Researcher: The target is a rhodanese-like domain-containing protein from Hymenobacter: MVVLDVRTPEEFSTGHLRGAQNLNFRDPNFPSLLAGLDTTKTYVLYCASGNRSGKASVLMQEKGFRKLVNAGAYKDLKAAGVKTE

The starting nanobody, numbered sequentially along its chain, is: QVQLVESGGGLAKPGGSLRLSCVATGTSFILFSPGWYRQAPGKDRELVAEISSRRRTYYADSVKGRFTISRDDAKNAVYLQMSDLKSEDTAVYYCNINMIGLEELRLREYVYWGQGTRVTVSS

In silico complex, binder last:
């Protein structure tokens, strides 16, 4: 399982879920960056509001990723008790 | 703790139909893509069908057009309607749920399997 924070590096640096990998959805190369990922793993995506993570999950599904979870907004996950750093 | 209860298996004749049911307690399907797997004697367990929380479906080529997966989130249930059954469909069928939960302040993936329900297709 991989937790993807699809926010900008600036947003990520101000606080993120512990152990999350940053993969910036707004990066023009985002589709190419997906080619380095194992399509058989489970990916849990989040962003600031859930909008970018929703769009990222649709694109990843089109590229053959099958186990995708849009976990929504960082602030809601933090409020639910997920550890941050 | 999540428990999966499967039902609906049994004996069918070629061309017949069965409907498998899987009911989950202690979890929600909103964060999971529940699925059905099967294992025939002497073979590896294989994916049969999967349905996402956005209700996108995936089927093994061997069952496309004959089997239909569906979900009922109000009942925490997932179903496999099997039609035009063939002897090759004989197997133990397993419901599978991948759940994302919170443990020790961390997101964790949990995998739950049903106990299995036998489907036998013979004349």

Modeller: All structures and binding changes here come from computer predictions, not lab measurements.

Researcher: Could E50Y+Y58Q, both in CDR2, cost the binder some grip?

Modeller: No, the predicted grip stays about the same. Y50 trades a salt bridge with target R66 for packing, while Q58 only grazes that arginine, where the tyrosine rested against it. The charge pair seems dispensable in this combination. The starting design remains the current lead.

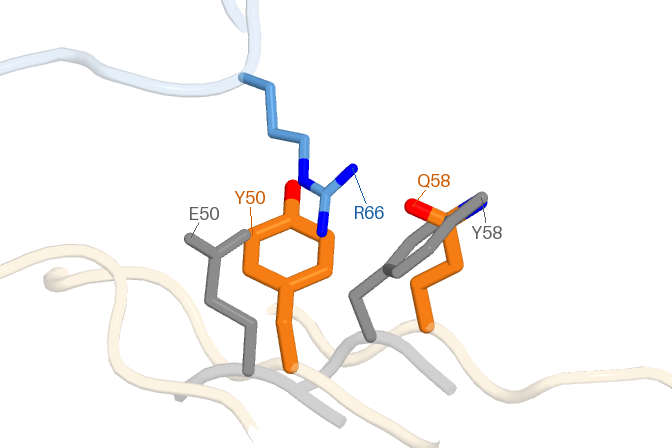
E50Y+Y58Q beside target R66, with old side chains gray, new ones orange and target residues blue. These views use one predicted model apiece and draw its polar contacts as dashes; only those that persist from model to model count as bonds in the text.

Researcher: Does E50Y+E109L still hold the target as well?

Modeller: No, it is predicted to hold less well, with no reliable placement. In the current lead, CDR3's E109 lies against target M1 and hydrogen-bonds to T42, a bond leucine's side chain cannot make. Since E50Y was tolerated earlier, I suspect E109L.

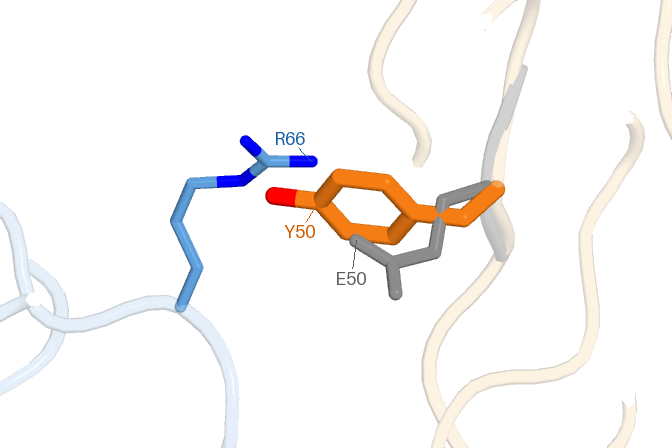
E50Y overlaid on the earlier pose, near target R66.

Researcher: Would ordering L107F+E109D, both in CDR3, give me a better binder?

Modeller: No, a far worse one is predicted, and its position is uncertain. L107 normally rests on target V82, and phenylalanine adds bulk there. Aspartate keeps E109's charge but may be too short to reach target T42. Either swap could be responsible.

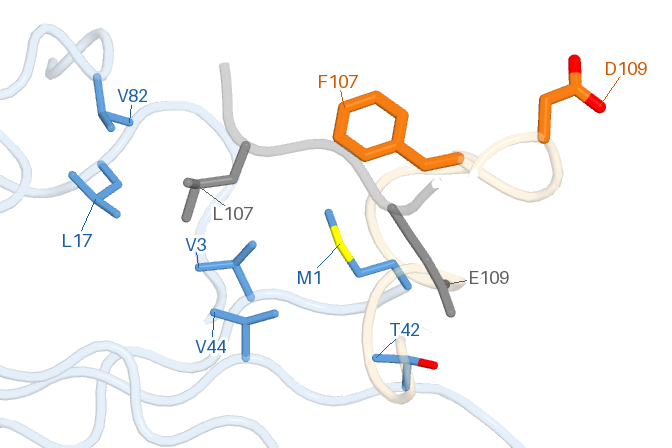
L107F+E109D overlaid on the earlier pose, near target M1, T42 and V82.

Researcher: I'm curious whether L31I+I100Y+L107V binds more firmly than the current lead.

Modeller: No, far less firmly in the prediction, which settles on no clear pose. CDR1's L31 has no stable contact to lose, but CDR3's I100 sits on target V44 and V69, and L107 on V82. Enlarging one and shortening the other may spoil that hydrophobic fit.

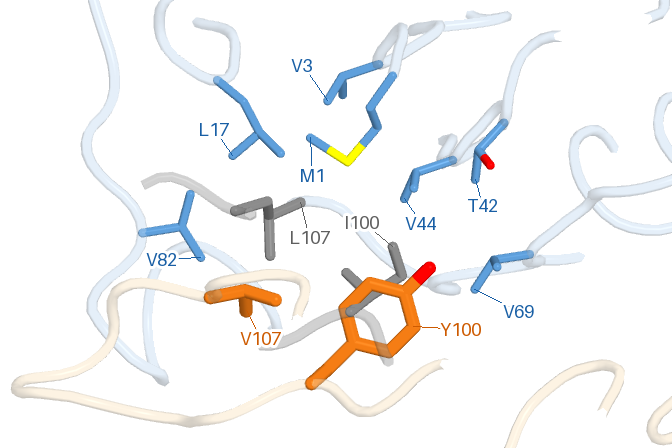
I100Y and L107V overlaid on the earlier pose, near target V44, V69 and V82.

Researcher: Could R54H+E109Y loosen the grip?

Modeller: Yes, the predicted grip loosens greatly, leaving no dependable pose. CDR2's R54 only brushes the target helix at S57, V58 and Q61. Replacing E109, with its hydrogen bond to target T42, looks the likelier cause, though this step cannot separate them.

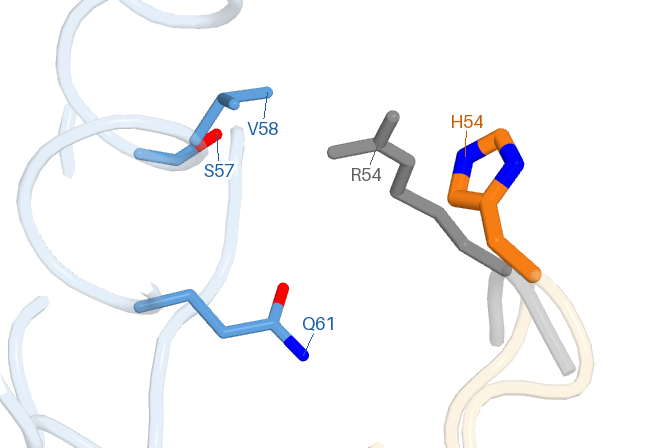
R54H overlaid on the earlier pose, near target S57, V58 and Q61.

Researcher: Does Y58M+L107Y+E109K hold on as well as the current lead?

Modeller: No, the modelled hold is far weaker and the placement unclear. These swaps remove the ring lying on target R66, put a larger, more polar residue where leucine meets target V82, and reverse the charge beside target T42. Any could matter.

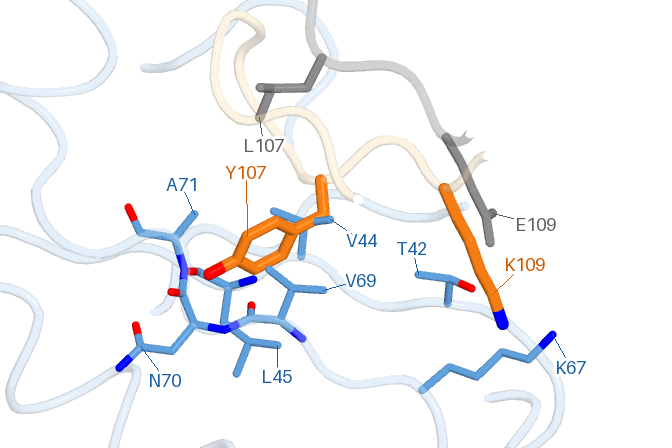
L107Y and E109K overlaid on the earlier pose, near target T42, V44 and K67.

Researcher: Would F32T+S52T+R54L be a better binder to order?

Modeller: Yes, a far better one by prediction. Positions 32 and 52 previously had no lasting contact. Now CDR1's T32 rests on target V69, and CDR2's T52 hydrogen-bonds to target Q61 and leans on R66. L54 settles onto target S57, V58 and Q61, which arginine merely skimmed. Compact side chains plausibly fit closer, though the credit is shared. This becomes the current lead.

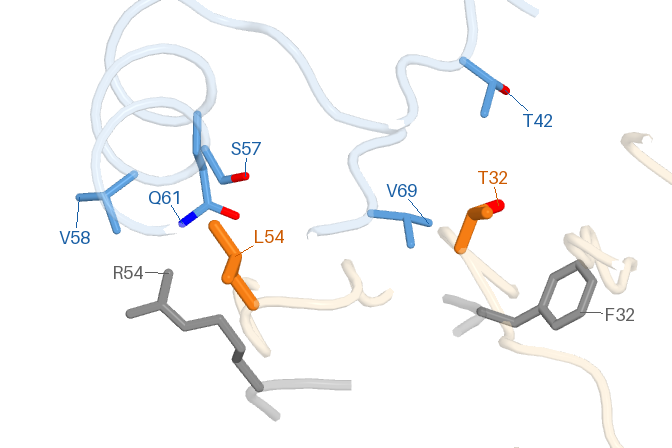
R54L and F32T with target S57, V58, Q61 and V69.

Researcher: Does adding S33L+L107F leave the target more firmly bound?

Modeller: Yes, more firmly, the prediction says. CDR1's L33 lies against target R66 and K67, which serine hardly reached, probably using their long hydrocarbon stems. F107 exchanges target V82 for M1, V44 and L77, a hydrophobic patch suited to a ring, and I100 gains target T42. So F107's earlier setback may reflect E109D or the older background. Both swaps join the current lead.

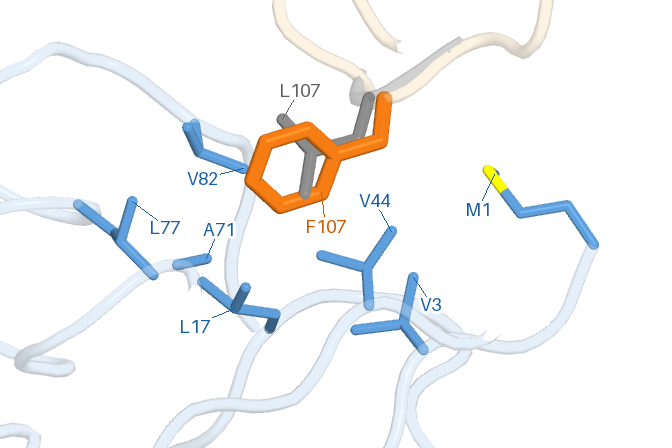
L107F among target M1, V44, L77 and V82.

Researcher: Could E50M+R56D+R108L cost some grip?

Modeller: Yes, a great deal is predicted to go, along with any clear pose. Methionine cannot form E50's salt bridge to target R66, and aspartate cannot donate the hydrogen bond CDR2's R56 gives the backbone of target Q61. CDR3's R108 only grazes target M1, so the CDR2 swaps seem likelier causes.

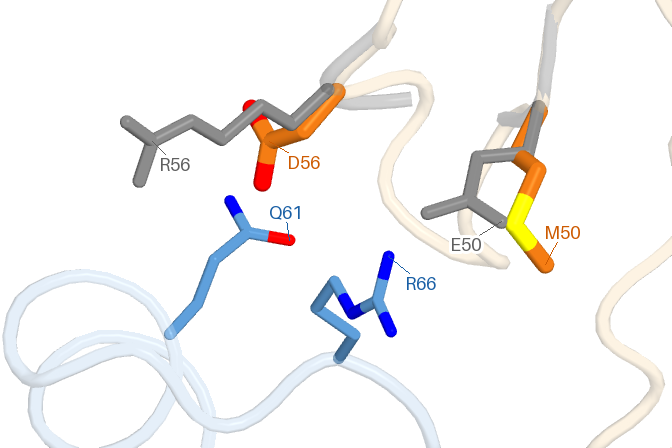
E50M and R56D overlaid on the earlier pose, near target Q61 and R66.

Researcher: Does R56H+Y58Q+E109T hold on as well?

Modeller: No, less well in the model. H56 still touches target Q61, Q58 target R66, and T109 target M1 and T42. However, the hydrogen bonds to Q61's backbone and T42 disappear, perhaps because the replacements are shorter.

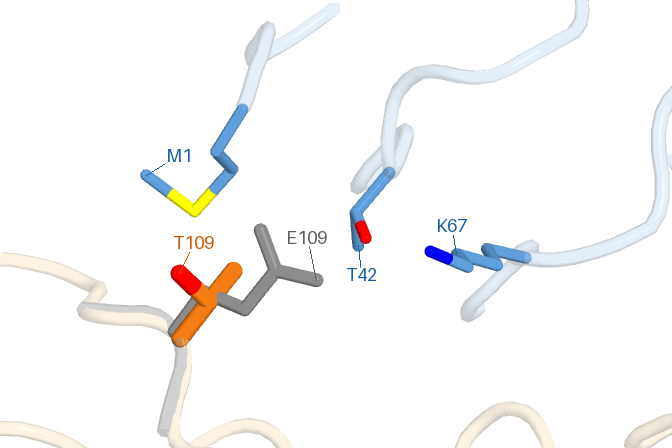
E109T beside target M1, T42 and K67.

Researcher: Would ordering R56T+I100Y+E104L get me a better binder?

Modeller: No, the expected binder is far worse. T56 hydrogen-bonds to target Q61 but lacks arginine's packing and backbone bond. Y100 keeps target V44 and V69 but loses M1 and T42, and CDR3's L104 gives up a faint contact with target K83. Although F107 gains target V3 and L17, binder I30 leaves V69 and E109 leaves M1, suggesting a shifted fit.

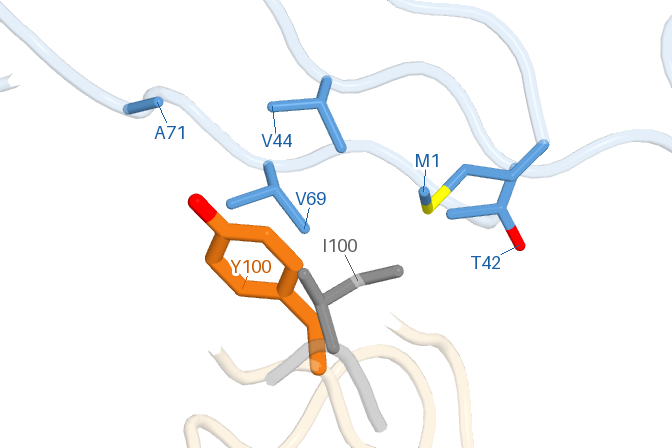
I100Y with target M1, T42, V44 and V69.

Researcher: I'd like to know whether T32Y+R56Y+N98Q binds more firmly.

Modeller: No, less firmly, as computed. Y32 adds target T42 and K67 to its V69 contact, while CDR3's position 98 still just skims K67. Y56 stays against target Q61 without the backbone bond, and E109 slips off target M1. Those losses may outweigh the wider contact.

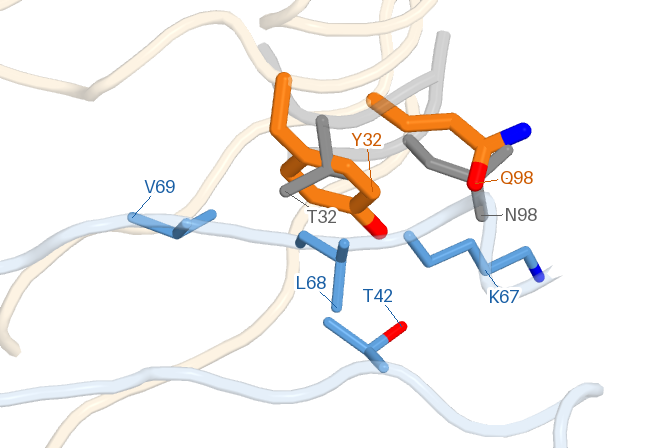
T32Y and N98Q near target T42, K67 and V69.

Researcher: Could T52V+E104L weaken the grip?

Modeller: Yes, the predicted grip weakens sharply, with no trustworthy pose. Valine resembles threonine in shape but lacks the hydroxyl that bonds to target Q61. That is a tempting explanation, but E104L has now featured in another large drop, despite E104's marginal contact with target K83.

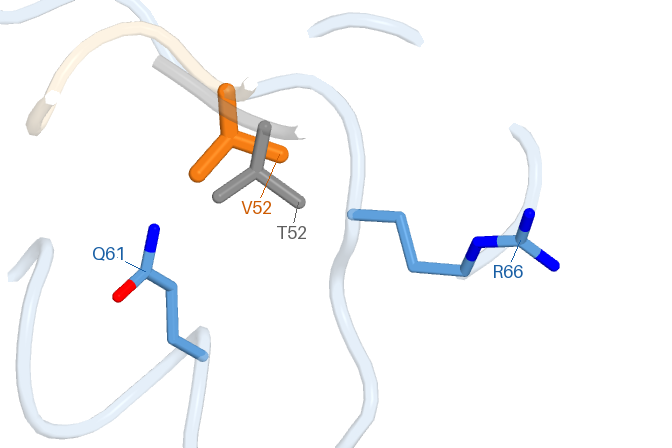
T52V beside target Q61 and R66.

Researcher: Does L33Y+N98F+R108K hold the target equally well?

Modeller: No, its predicted hold is far poorer. Y33 keeps leucine's contacts and adds hydrogen bonds to the target backbone at R66 and L68. F98 reaches target T42, K108 still only brushes M1, and F107 gains neighbours. But binder S53 loses its bond to target L68's backbone, and I100 loses M1 and T42. The new rings may displace better-fitting residues.

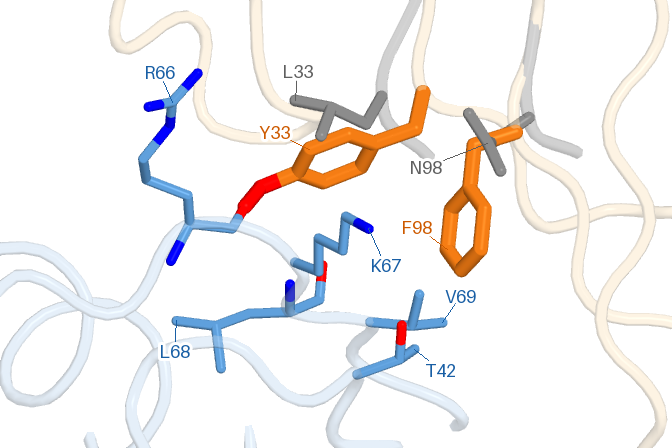
L33Y and N98F near target T42, R66 and L68, with the old binder overlaid on the new pose.

Researcher: Would Y58F+R106I+F107E make a better binder?

Modeller: No, a much worse one is predicted. F58 stays on target R66, while CDR3's position 106 moves from target K83 to V3 and R18. E107 leaves target V44 and L77 and scarcely meets M1; a charge probably suits that greasy patch poorly. Binder L102 also loses target V82, and L105 loses G81 and its backbone bond to K83.

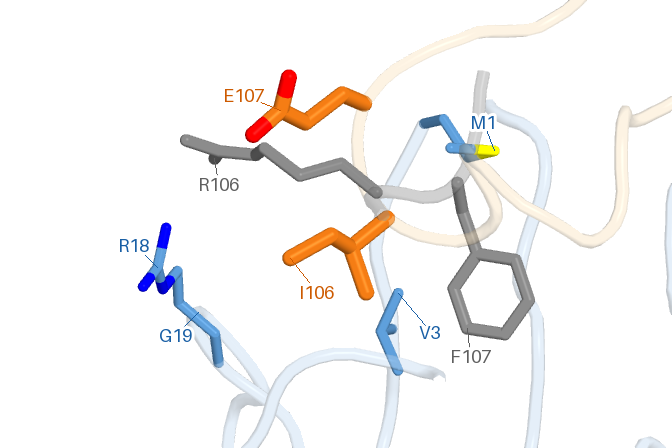
R106I and F107E near target M1, V3 and R18, with the old binder overlaid on the new pose.

Researcher: And does L54Q+L105Y bind more firmly than the current lead?

Modeller: No, the modelled binding is less firm. Q54 keeps target S57 and Q61 but trades V58 for L68, possibly a poorer fit for a polar side chain. Y105 preserves leucine's contacts with target G81 and K83, backbone bond included, so the contacts show no clear penalty there.

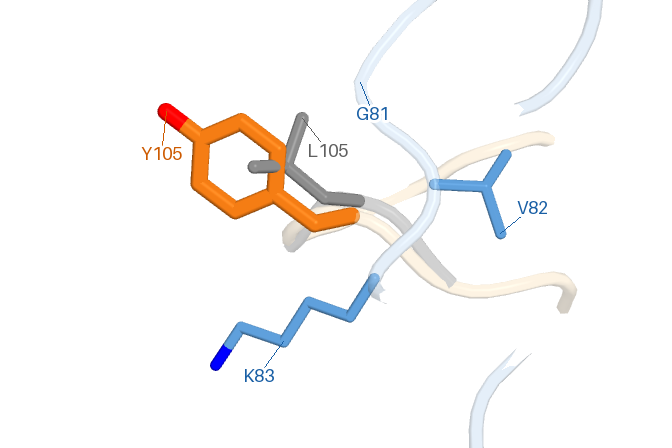
L105Y beside target G81, V82 and K83.

Researcher: Could I100Y+L105A cost any grip?

Modeller: Yes, the predicted grip loosens. Y100 again loses target M1 and T42, with binder I30 leaving V69 and E109 leaving M1. A105 keeps target G81 but loses both packing and the backbone bond at K83, suggesting that a larger side chain helps seat the loop.

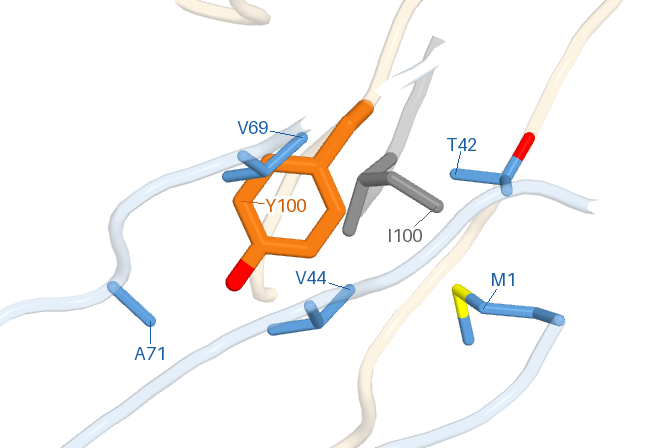
I100Y near target M1, T42, V44 and V69.

Researcher: Which design comes out best overall?

Modeller: The one carrying F32T+S33L+S52T+R54L+L107F. It is predicted to bind far better than the start, with moderate confidence in its interface.

Its sequence is: QVQLVESGGGLAKPGGSLRLSCVATGTSFILTLPGWYRQAPGKDRELVAEITSLRRTYYADSVKGRFTISRDDAKNAVYLQMSDLKSEDTAVYYCNINMIGLEELRFREYVYWGQGTRVTVSS

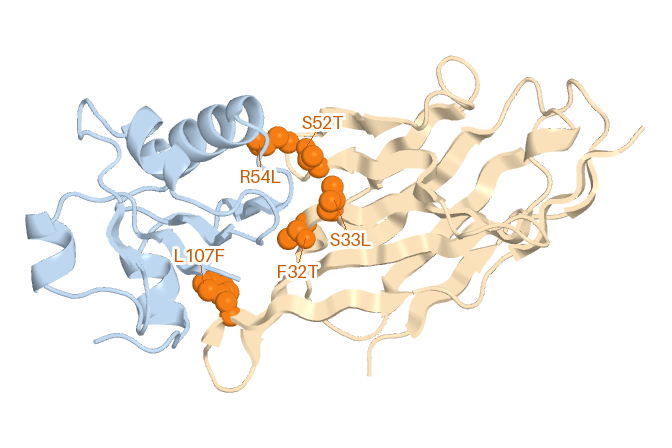
The final complex, with the target pale blue, the binder pale orange and changed side chains as orange spheres.

Researcher: What does this target want from a binder?

Modeller: The predictions favor hydrophobic CDR3 side chains: I100 and F107 over the target patch of M1, V44, V69 and L77, with L102 and L105 along target G81 to K83. They also favor T32 on target V69, L33 against R66 and K67, and L54 on the helix around V58. The favored polar anchors are T52 and R56 to target Q61, S53 to L68's backbone, and E109 to T42.

Avoid tyrosine at binder position 100, a negative charge at 107, large rings at 32 or 33, and replacing R56 or E109. Those swaps always come with others, so each warning is an inference. Added contacts seem to help only when the existing anchors survive.